The target was a bifunctional aldehyde dehydrogenase/enoyl-CoA hydratase from Anaerococcus, possibly just one domain of that protein.

Target sequence: MYFEDYKVGQVFDEEIESVSFTEEEIIEYAKKFDPRPIHIDKKAAEKSRFGRIIASGSFANMAFWAQWVKTGIDADCVVAGVSVDEAKWIKPVYPDTIYNIKVETVDKKVRREGKDGFISQKLMAYDPCGELVLSYAVTALVNFSGETQTNE

The site consisted mostly of loops, with a small contribution from strands, and was rich in acidic residues. Facing it was a helical minibinder of 77 residues.

Starting binder sequence: PDVSKLTVKESFKILLVLLKESKKGFIEFQAKVYKYLKENDPEGFKEAQKLWPILAAAQRQGKGMDVEAAMKQVDAV

In silico complex, binder last:
């Protein structure tokens, strides 16, 4: 998929595999990158308002984005990430819970005609009740199909 | 299927089949099961807490999911 193929309002859903996380994955990440008791210490988390370990917000953002990356939809055209915007952690992300992800293309702006442009996509993650738990937007620099020079 | 006519374990076995066969069907039925148990069957909701990890572990197997093994795990709870 290349810049010209994106359509504002297009929602990717069936293409994106659901995801769940083990408690150990959550703890392992948090010990390095977000070592708060609610993310690393089972006993402290059990005594908290959450009753169990919950994922760091940064872990959830990264791990949900990985499900989009795994689709391969932008594999041939993405040059680089430009920004992450309006990250909202609405509800906790729990271990051993299956989350579903939607990605919507929300903006498309040519930078250099026939060469590249900016694609903005909103990621939304949903819990088993179908309730939104997390959202954020990613803007990426994306090539046009003609930008791939000579693979002849 | 009508969640009010299913046992908790029957609902989870259907979820395991849907997890492998239909993402849309899985999402819709999981929401129905979760909401029904939470609102109408508190004992079933507690029983379900032991079953969600089985479903999640099966989901992490991806294309190689062994639905029959997961169903046996559901039965063993």
């Amino acid at each position: 998929m290349y810049f010209e193929d994106y359509k504002v309002g297009q929602v990717f859903d069936e293409e994106i595999e659901s995801v769940s996380f083990t408690e150990e994955e959550i703890i392992e990440y948090a010990k390095k990158f977000d070592p708060r008791p609610i993310h690393i210490d089972k006993k402290a988390a059990e005594k908290s308002r959450f009753g169990r370990i919950i994922a760091s917000g940064s872990f959830a953002n990264m791990a949900f984005w990985a499900q989009w990356v795994k689709t391969g939809i932008d594999a041939d055209c993405v040059v680089a990430g430009v920004s992450v915007d309006e990250a909202k952690w609405i509800k906790p992300v729990y271990p051993d819970t299956i989350y579903n992800i939607k990605v919507e293309t929300v903006d498309k702006k040519v930078r250099r005609e026939g060469k590249d442009g900016f694609i903005s996509q909103k990621l939304m993650a949903y819990d088993p009740c179908g309730e939104l738990v997390l959202s954020y937007a990613v803007t990426a620099l994306v090539n046009f199909s003609g930008e791939t020079q000579t693979n002849e | 299927p009508d969640v009010s006519k299913l046992t908790v374990k029957e609902s989870f076995k259907i979820l395991l089949v849907l997890l492998k066969e239909s993402k849309k069907g899985f999402i819709e039925f999981q929401a129905k099961v979760y909401k029904y148990l939470k609102e109408n069957d508190p004992e079933g909701f507690k029983e379900a807490q032991k079953l969600w990890p089985i479903l999640a572990a099966a989901q992490r197997q991806g294309k190689g999911m062994d639905v029959e093994a997961a169903m046996k795990q559901v039965d063993a709870v």

Helix 2 of the binder ran from target D13 and I16, across I98 and N100, to P128 and C129. Helix 3 met target S18, S20, D96 and I98. All structures and binding effects described here were computed predictions, and none came from experiment. Each mutant was built from, and compared with, the working design, meaning the best sequence up to that point.

The first mutant combined K23E and R60Q and was predicted to destabilize the complex severely. Binder K23, on helix 2, had formed a salt bridge with target D13 and hydrogen bonds to the backbone of D13 and I16. Binder R60, on helix 3, had paired with target D96 and hydrogen-bonded to S20. The mutant could not be placed reliably. Glutamate would probably repel D13, and glutamine cannot form a salt bridge, but their effects could not be separated.

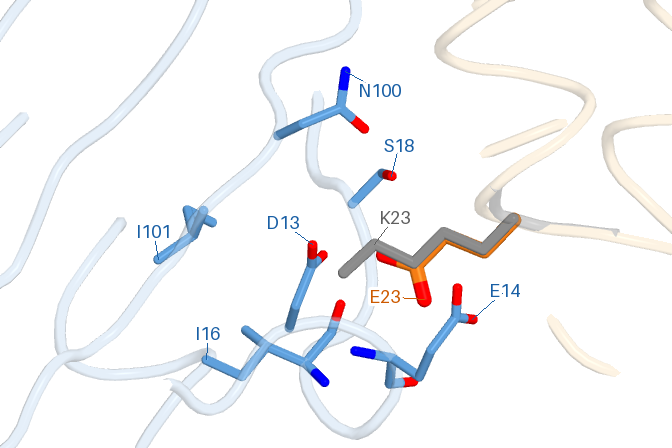
K23E is shown near target D13, E14 and I16, with the mutant laid onto the earlier design's pose, the old side chain gray, the new one orange and target residues blue. Dashes in these pictures mark polar contacts in a single prediction; the discussion ignores those that don't recur across predictions.

K23L, made alone, was predicted to be strongly deleterious. Again no dependable binding geometry emerged. Leucine keeps a hydrocarbon side chain but can neither pair with target D13 nor donate hydrogen bonds from that side chain. Losing the charged tip of lysine therefore appeared to be costly even without a reversal of charge.

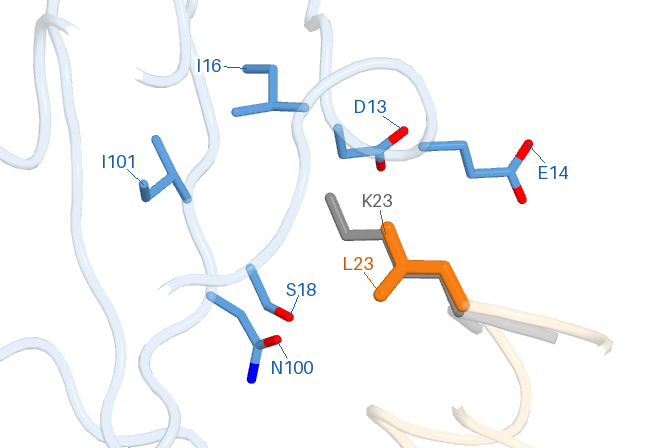
K23L is shown with target D13, E14, I16 and S18.

For I27Y, on helix 2, the predicted effect was neutral. Isoleucine had rested against target N100, and tyrosine kept that contact while also reaching Y126. The position had room for an aromatic ring, but the added contact brought no evident gain, so I27 stayed.

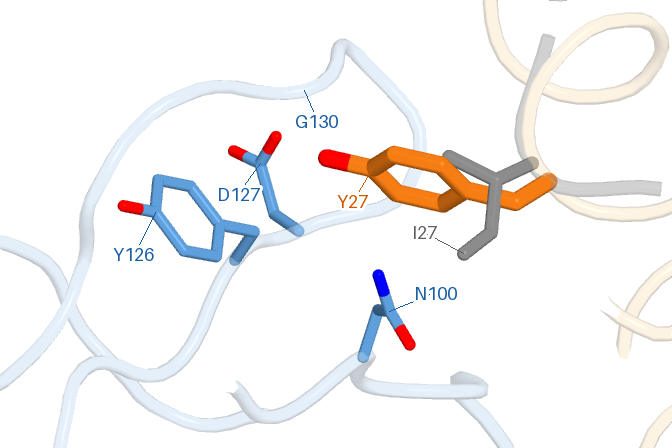
I27Y is shown beside target N100, Y126, D127 and G130.

R60A was predicted to destabilize the complex. Arginine's hydrogen bond to target S20 and salt bridge with D96 disappeared, and alanine made no lasting contact in their place. A methyl group offers neither reach nor polarity, which probably explained the cost.

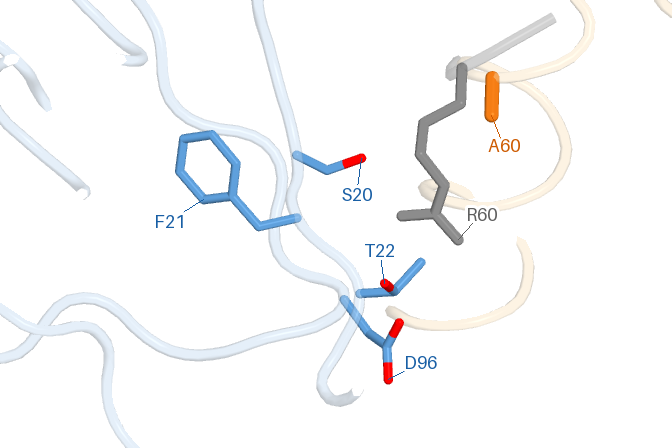
R60A is shown with target S20, F21, T22 and D96.

Pairing Y34I with Q59Y gave a mutant predicted to be highly deleterious. On helix 2, binder Y34 had lain against target C129. On helix 3, Q59 had hydrogen-bonded to target S18 and S20 and touched I98. The mutant's placement was too uncertain to interpret. A rigid ring may have fitted poorly where glutamine's amide met the loop backbone, although the shorter side chain at position 34 could also have been responsible.

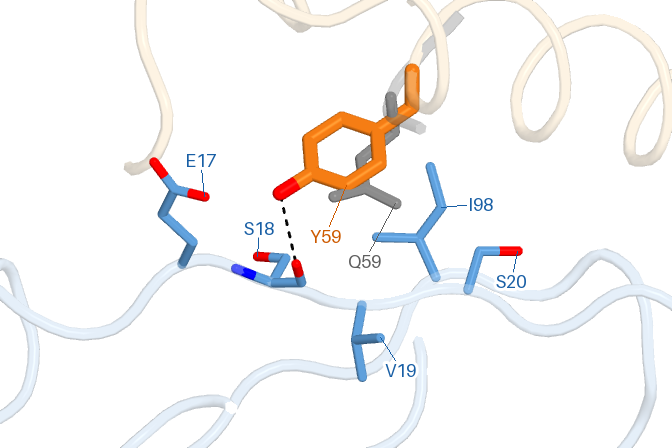
Q59Y is shown near target S18, V19, S20 and I98.

A56I and R60N, both on helix 3, were together predicted to destabilize the complex greatly. Binder A56 had sat against target D96, with its own backbone hydrogen-bonded to S20. No trustworthy arrangement was found for the mutant. Branched isoleucine might have crowded this close approach, while asparagine lacked the length and charge with which R60 had engaged D96.

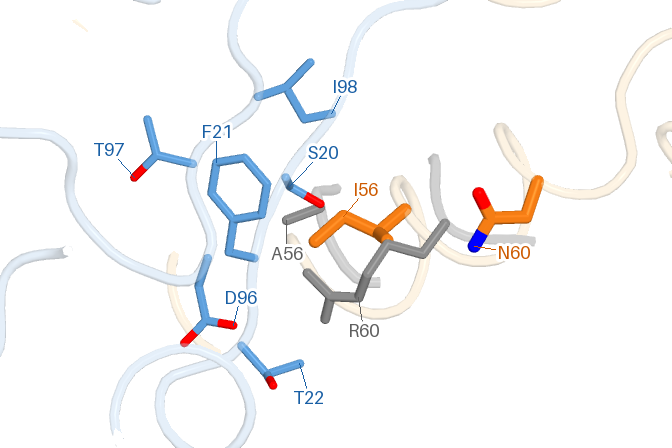
A56I and R60N are shown with target S20, T22, D96 and I98.

The helix 2 edit Q30D was predicted to be deleterious. Glutamine had leaned on target P128, whereas the contacts of aspartate could not be assigned with confidence. A short, negative side chain was plausibly a poor match for this acidic site. The starting sequence remained the working design.

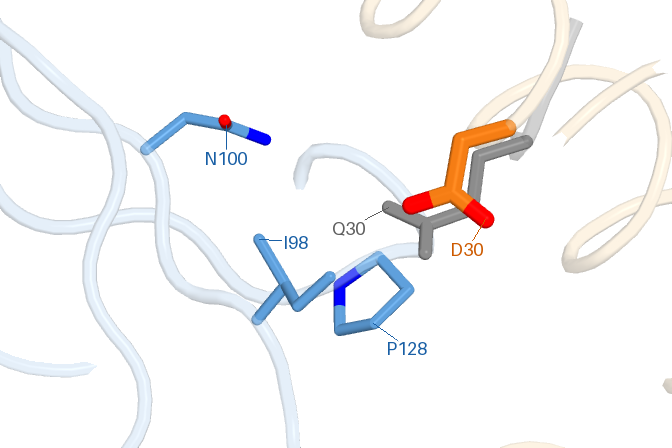
Q30D is shown with target I98, N100 and P128.

Q30R together with G62K was predicted to be beneficial. Binder R30 kept the contact with target P128, lay along I98 and hydrogen-bonded to its backbone. Arginine suits such a role because it carries hydrogen bond donors on a long hydrocarbon stem. In a binder loop, where G62 had made no stable contact, lysine formed a salt bridge with target E17, though it also approached the like charge of target K70.

Elsewhere, binder L55 left target I98 and binder Q59 lost its hydrogen bonds to S20. The gains apparently outweighed these losses, but neither edit could be credited alone. Both entered the working design.

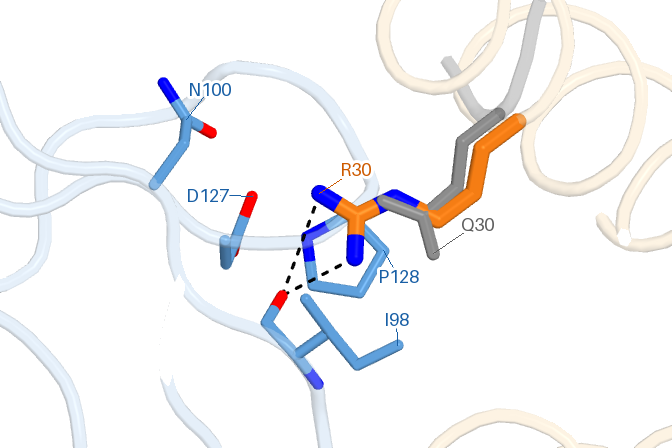
Q30R is shown among target I98, N100, D127 and P128.

W52S, on helix 3, was predicted to stabilize the complex greatly. Tryptophan had only grazed target D96, whereas serine hydrogen-bonded to its backbone. The change spread across the interface. Binder A31 gained a backbone-to-backbone hydrogen bond with target P128, and binder K38 came near the like charge of target K91. Meanwhile, binder A56 lost its backbone hydrogen bond to S20, and R60 its salt bridge with D96. Removing a bulky ring may have let the helices settle more favorably on the site. S52 was carried forward with R30 and K62.

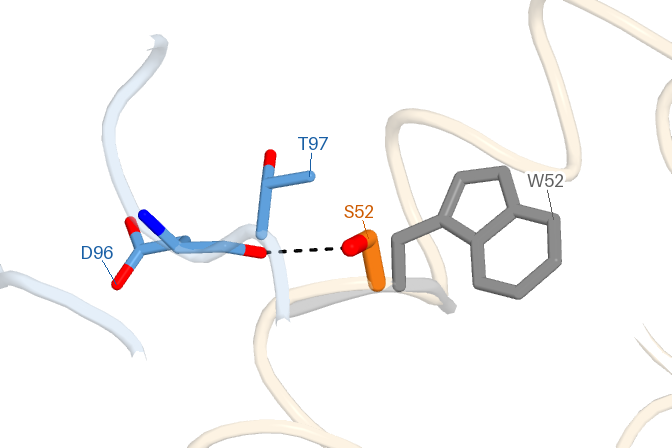
W52S is shown next to target D96 and T97.

The prediction for F26A, on helix 2, was deleterious. Phenylalanine had covered target I98, and alanine no longer held any steady contact. Binder L55 moved onto I98, R30 exchanged its hydrogen bond to the I98 backbone for one to target N100, and K23 lost its salt bridge with D13. The ring seemed both to supply hydrophobic contact and to help position its polar neighbors.

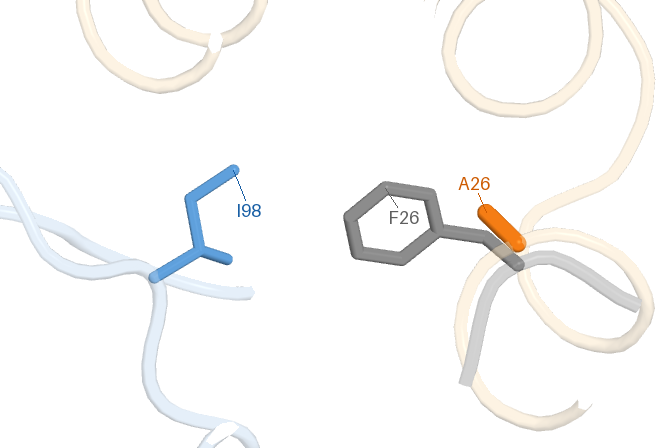
F26A is shown with target I98.

L19K, on helix 1, was predicted to destabilize the complex. In the working design leucine rested on target I98, but lysine merely brushed I98 and S18. Binder L55, Q59 and R60 recovered contacts with target I98, S20 and D96, respectively, without making up the difference. This suggested that nonpolar contact suited position 19 better than charge did.

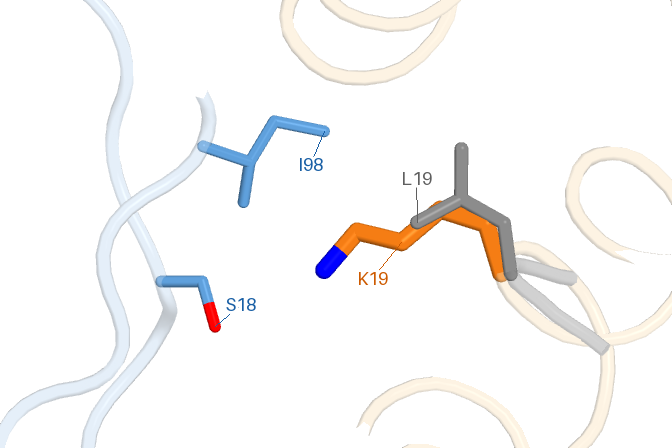
L19K is shown near target S18 and I98.

A mutant carrying R30Q and A70L was predicted to be strongly deleterious. Back at glutamine, binder position 30 touched only target P128, giving up both its packing and its hydrogen bond at I98. Binder K23 also lost its salt bridge with D13. Binder position 70, on helix 4, made no persistent target contact as either residue. The contacts pointed toward the loss of arginine, but an effect of leucine on the binder's own fold could not be excluded.

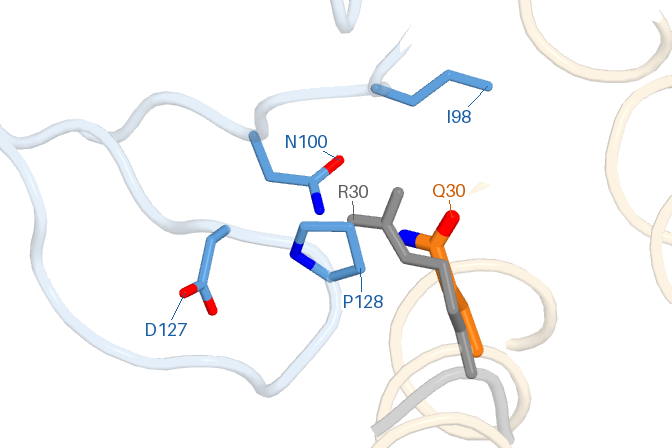
R30Q is shown with target I98, N100, D127 and P128.

S52D was predicted to be neutral. Aspartate lost serine's hydrogen bond to the target D96 backbone and only skimmed D96 and T97, while binder K38 and R60 gained salt bridges with target E131 and D96, respectively. Those bridges may have compensated, or the earlier benefit of W52S may have owed more to removing bulk than to adding a hydrogen bond. S52 was retained.

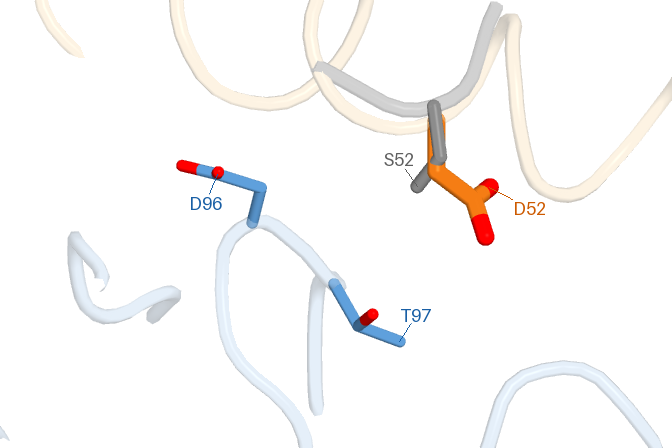
S52D is shown beside target D96 and T97.

Together, L19R and K38R were predicted to destabilize the complex. Binder position 19 traded its contact with target I98 for a salt bridge with E17. On helix 2, R38 remained near target K91 but also touched C129 and paired with E131. Binder L55 returned to I98, and R60 paired with D96 again. Added salt bridges were thus no guarantee of improvement. Loss of the leucine was a plausible cause, given L19K, although K38R was not tested alone.

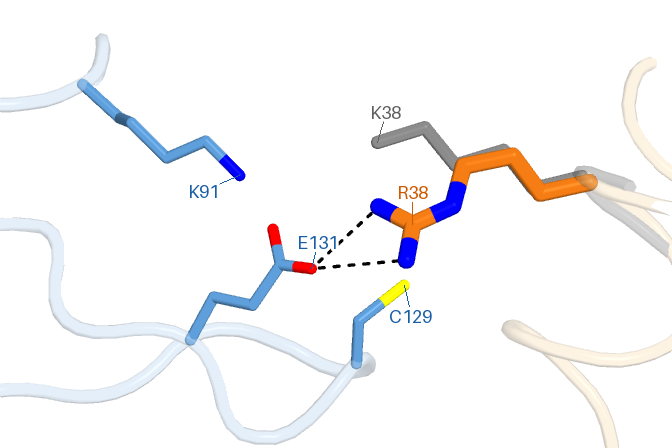
K38R is shown with target K91, C129 and E131.

The loop edit K62R had a neutral predicted effect. Like lysine, arginine paired with target E17 and sat close to target K70, and binder R60 regained its salt bridge with D96. The two positive side chains seemed interchangeable here, and K62 stayed.

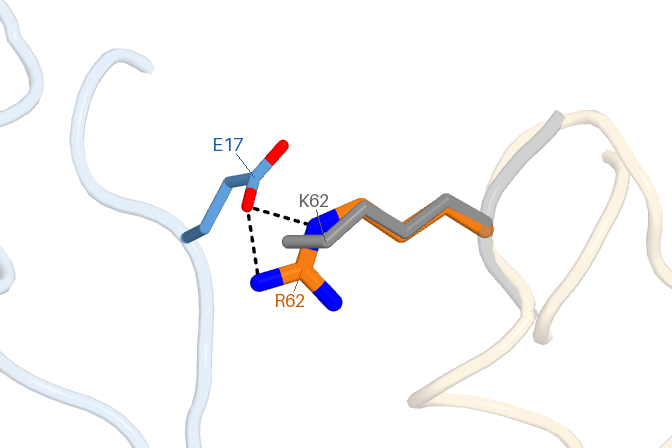
K62R is shown with target E17.

K23R was predicted to leave the stability of the complex essentially unchanged. Arginine reproduced lysine's hydrogen bonds to the backbone of target D13 and I16, its salt bridge with D13 and its contact with E14. Binder R60 again paired with D96. Set against K23L, this supported a need for a long, positive hydrogen bond donor. The working design kept K23.

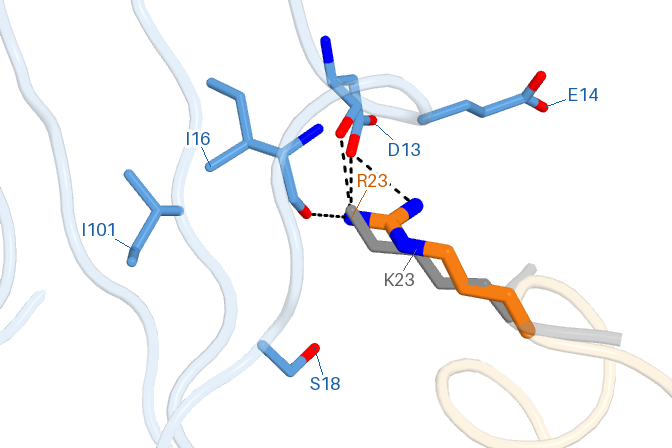
K23R is shown near target D13, E14 and I16.

With K62H, the prediction was neutral. Histidine replaced the salt bridge to target E17 with a hydrogen bond and avoided the close like charge of target K70, while binder R60 recovered its bridge with D96. Weaker attraction may have been balanced by reduced repulsion. The edit was not adopted.

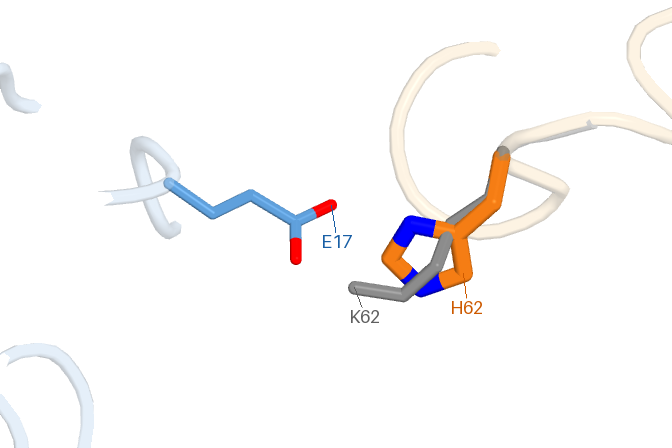
K62H is shown beside target E17.

The best design overall carried Q30R, W52S and G62K. It was predicted to form a far more stable complex than the starting binder, and its interface was modelled with confidence.

Final binder sequence: PDVSKLTVKESFKILLVLLKESKKGFIEFRAKVYKYLKENDPEGFKEAQKLSPILAAAQRQKKGMDVEAAMKQVDAV

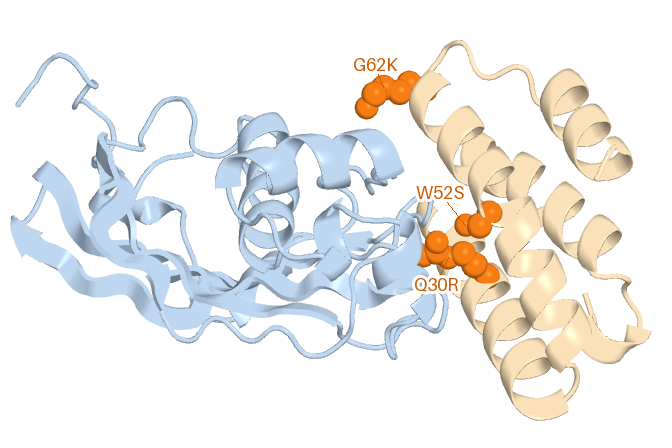
The whole final complex is shown with the target pale blue, the binder pale orange and the side chains changed by Q30R, W52S and G62K as orange spheres.

Taken together, the predictions favored a binder that covered target I98 with nonpolar side chains and met the surrounding loops with hydrogen bond donors. Binder L19 and F26 supplied the cover. Position 23 needed lysine or arginine to engage target D13 and the nearby backbone. Arginine was favored at position 30, spanning target I98 and P128, although that evidence came from paired edits. R60, facing target S20, was preferred to alanine, even though its salt bridge with D96 came and went.

Binder position 52 did well with a small polar residue, either serine or aspartate. Position 62 accepted lysine, arginine or histidine opposite target E17, and position 27 accepted isoleucine or tyrosine. Binder Y34, A56 and Q59 were changed only in deleterious pairs, so keeping them was the cautious choice. The predictions argued against removing the positive charge at binder position 23, placing aspartate at 30, keeping bulky tryptophan at 52, or giving up hydrophobic contact with target I98, even in exchange for new salt bridges.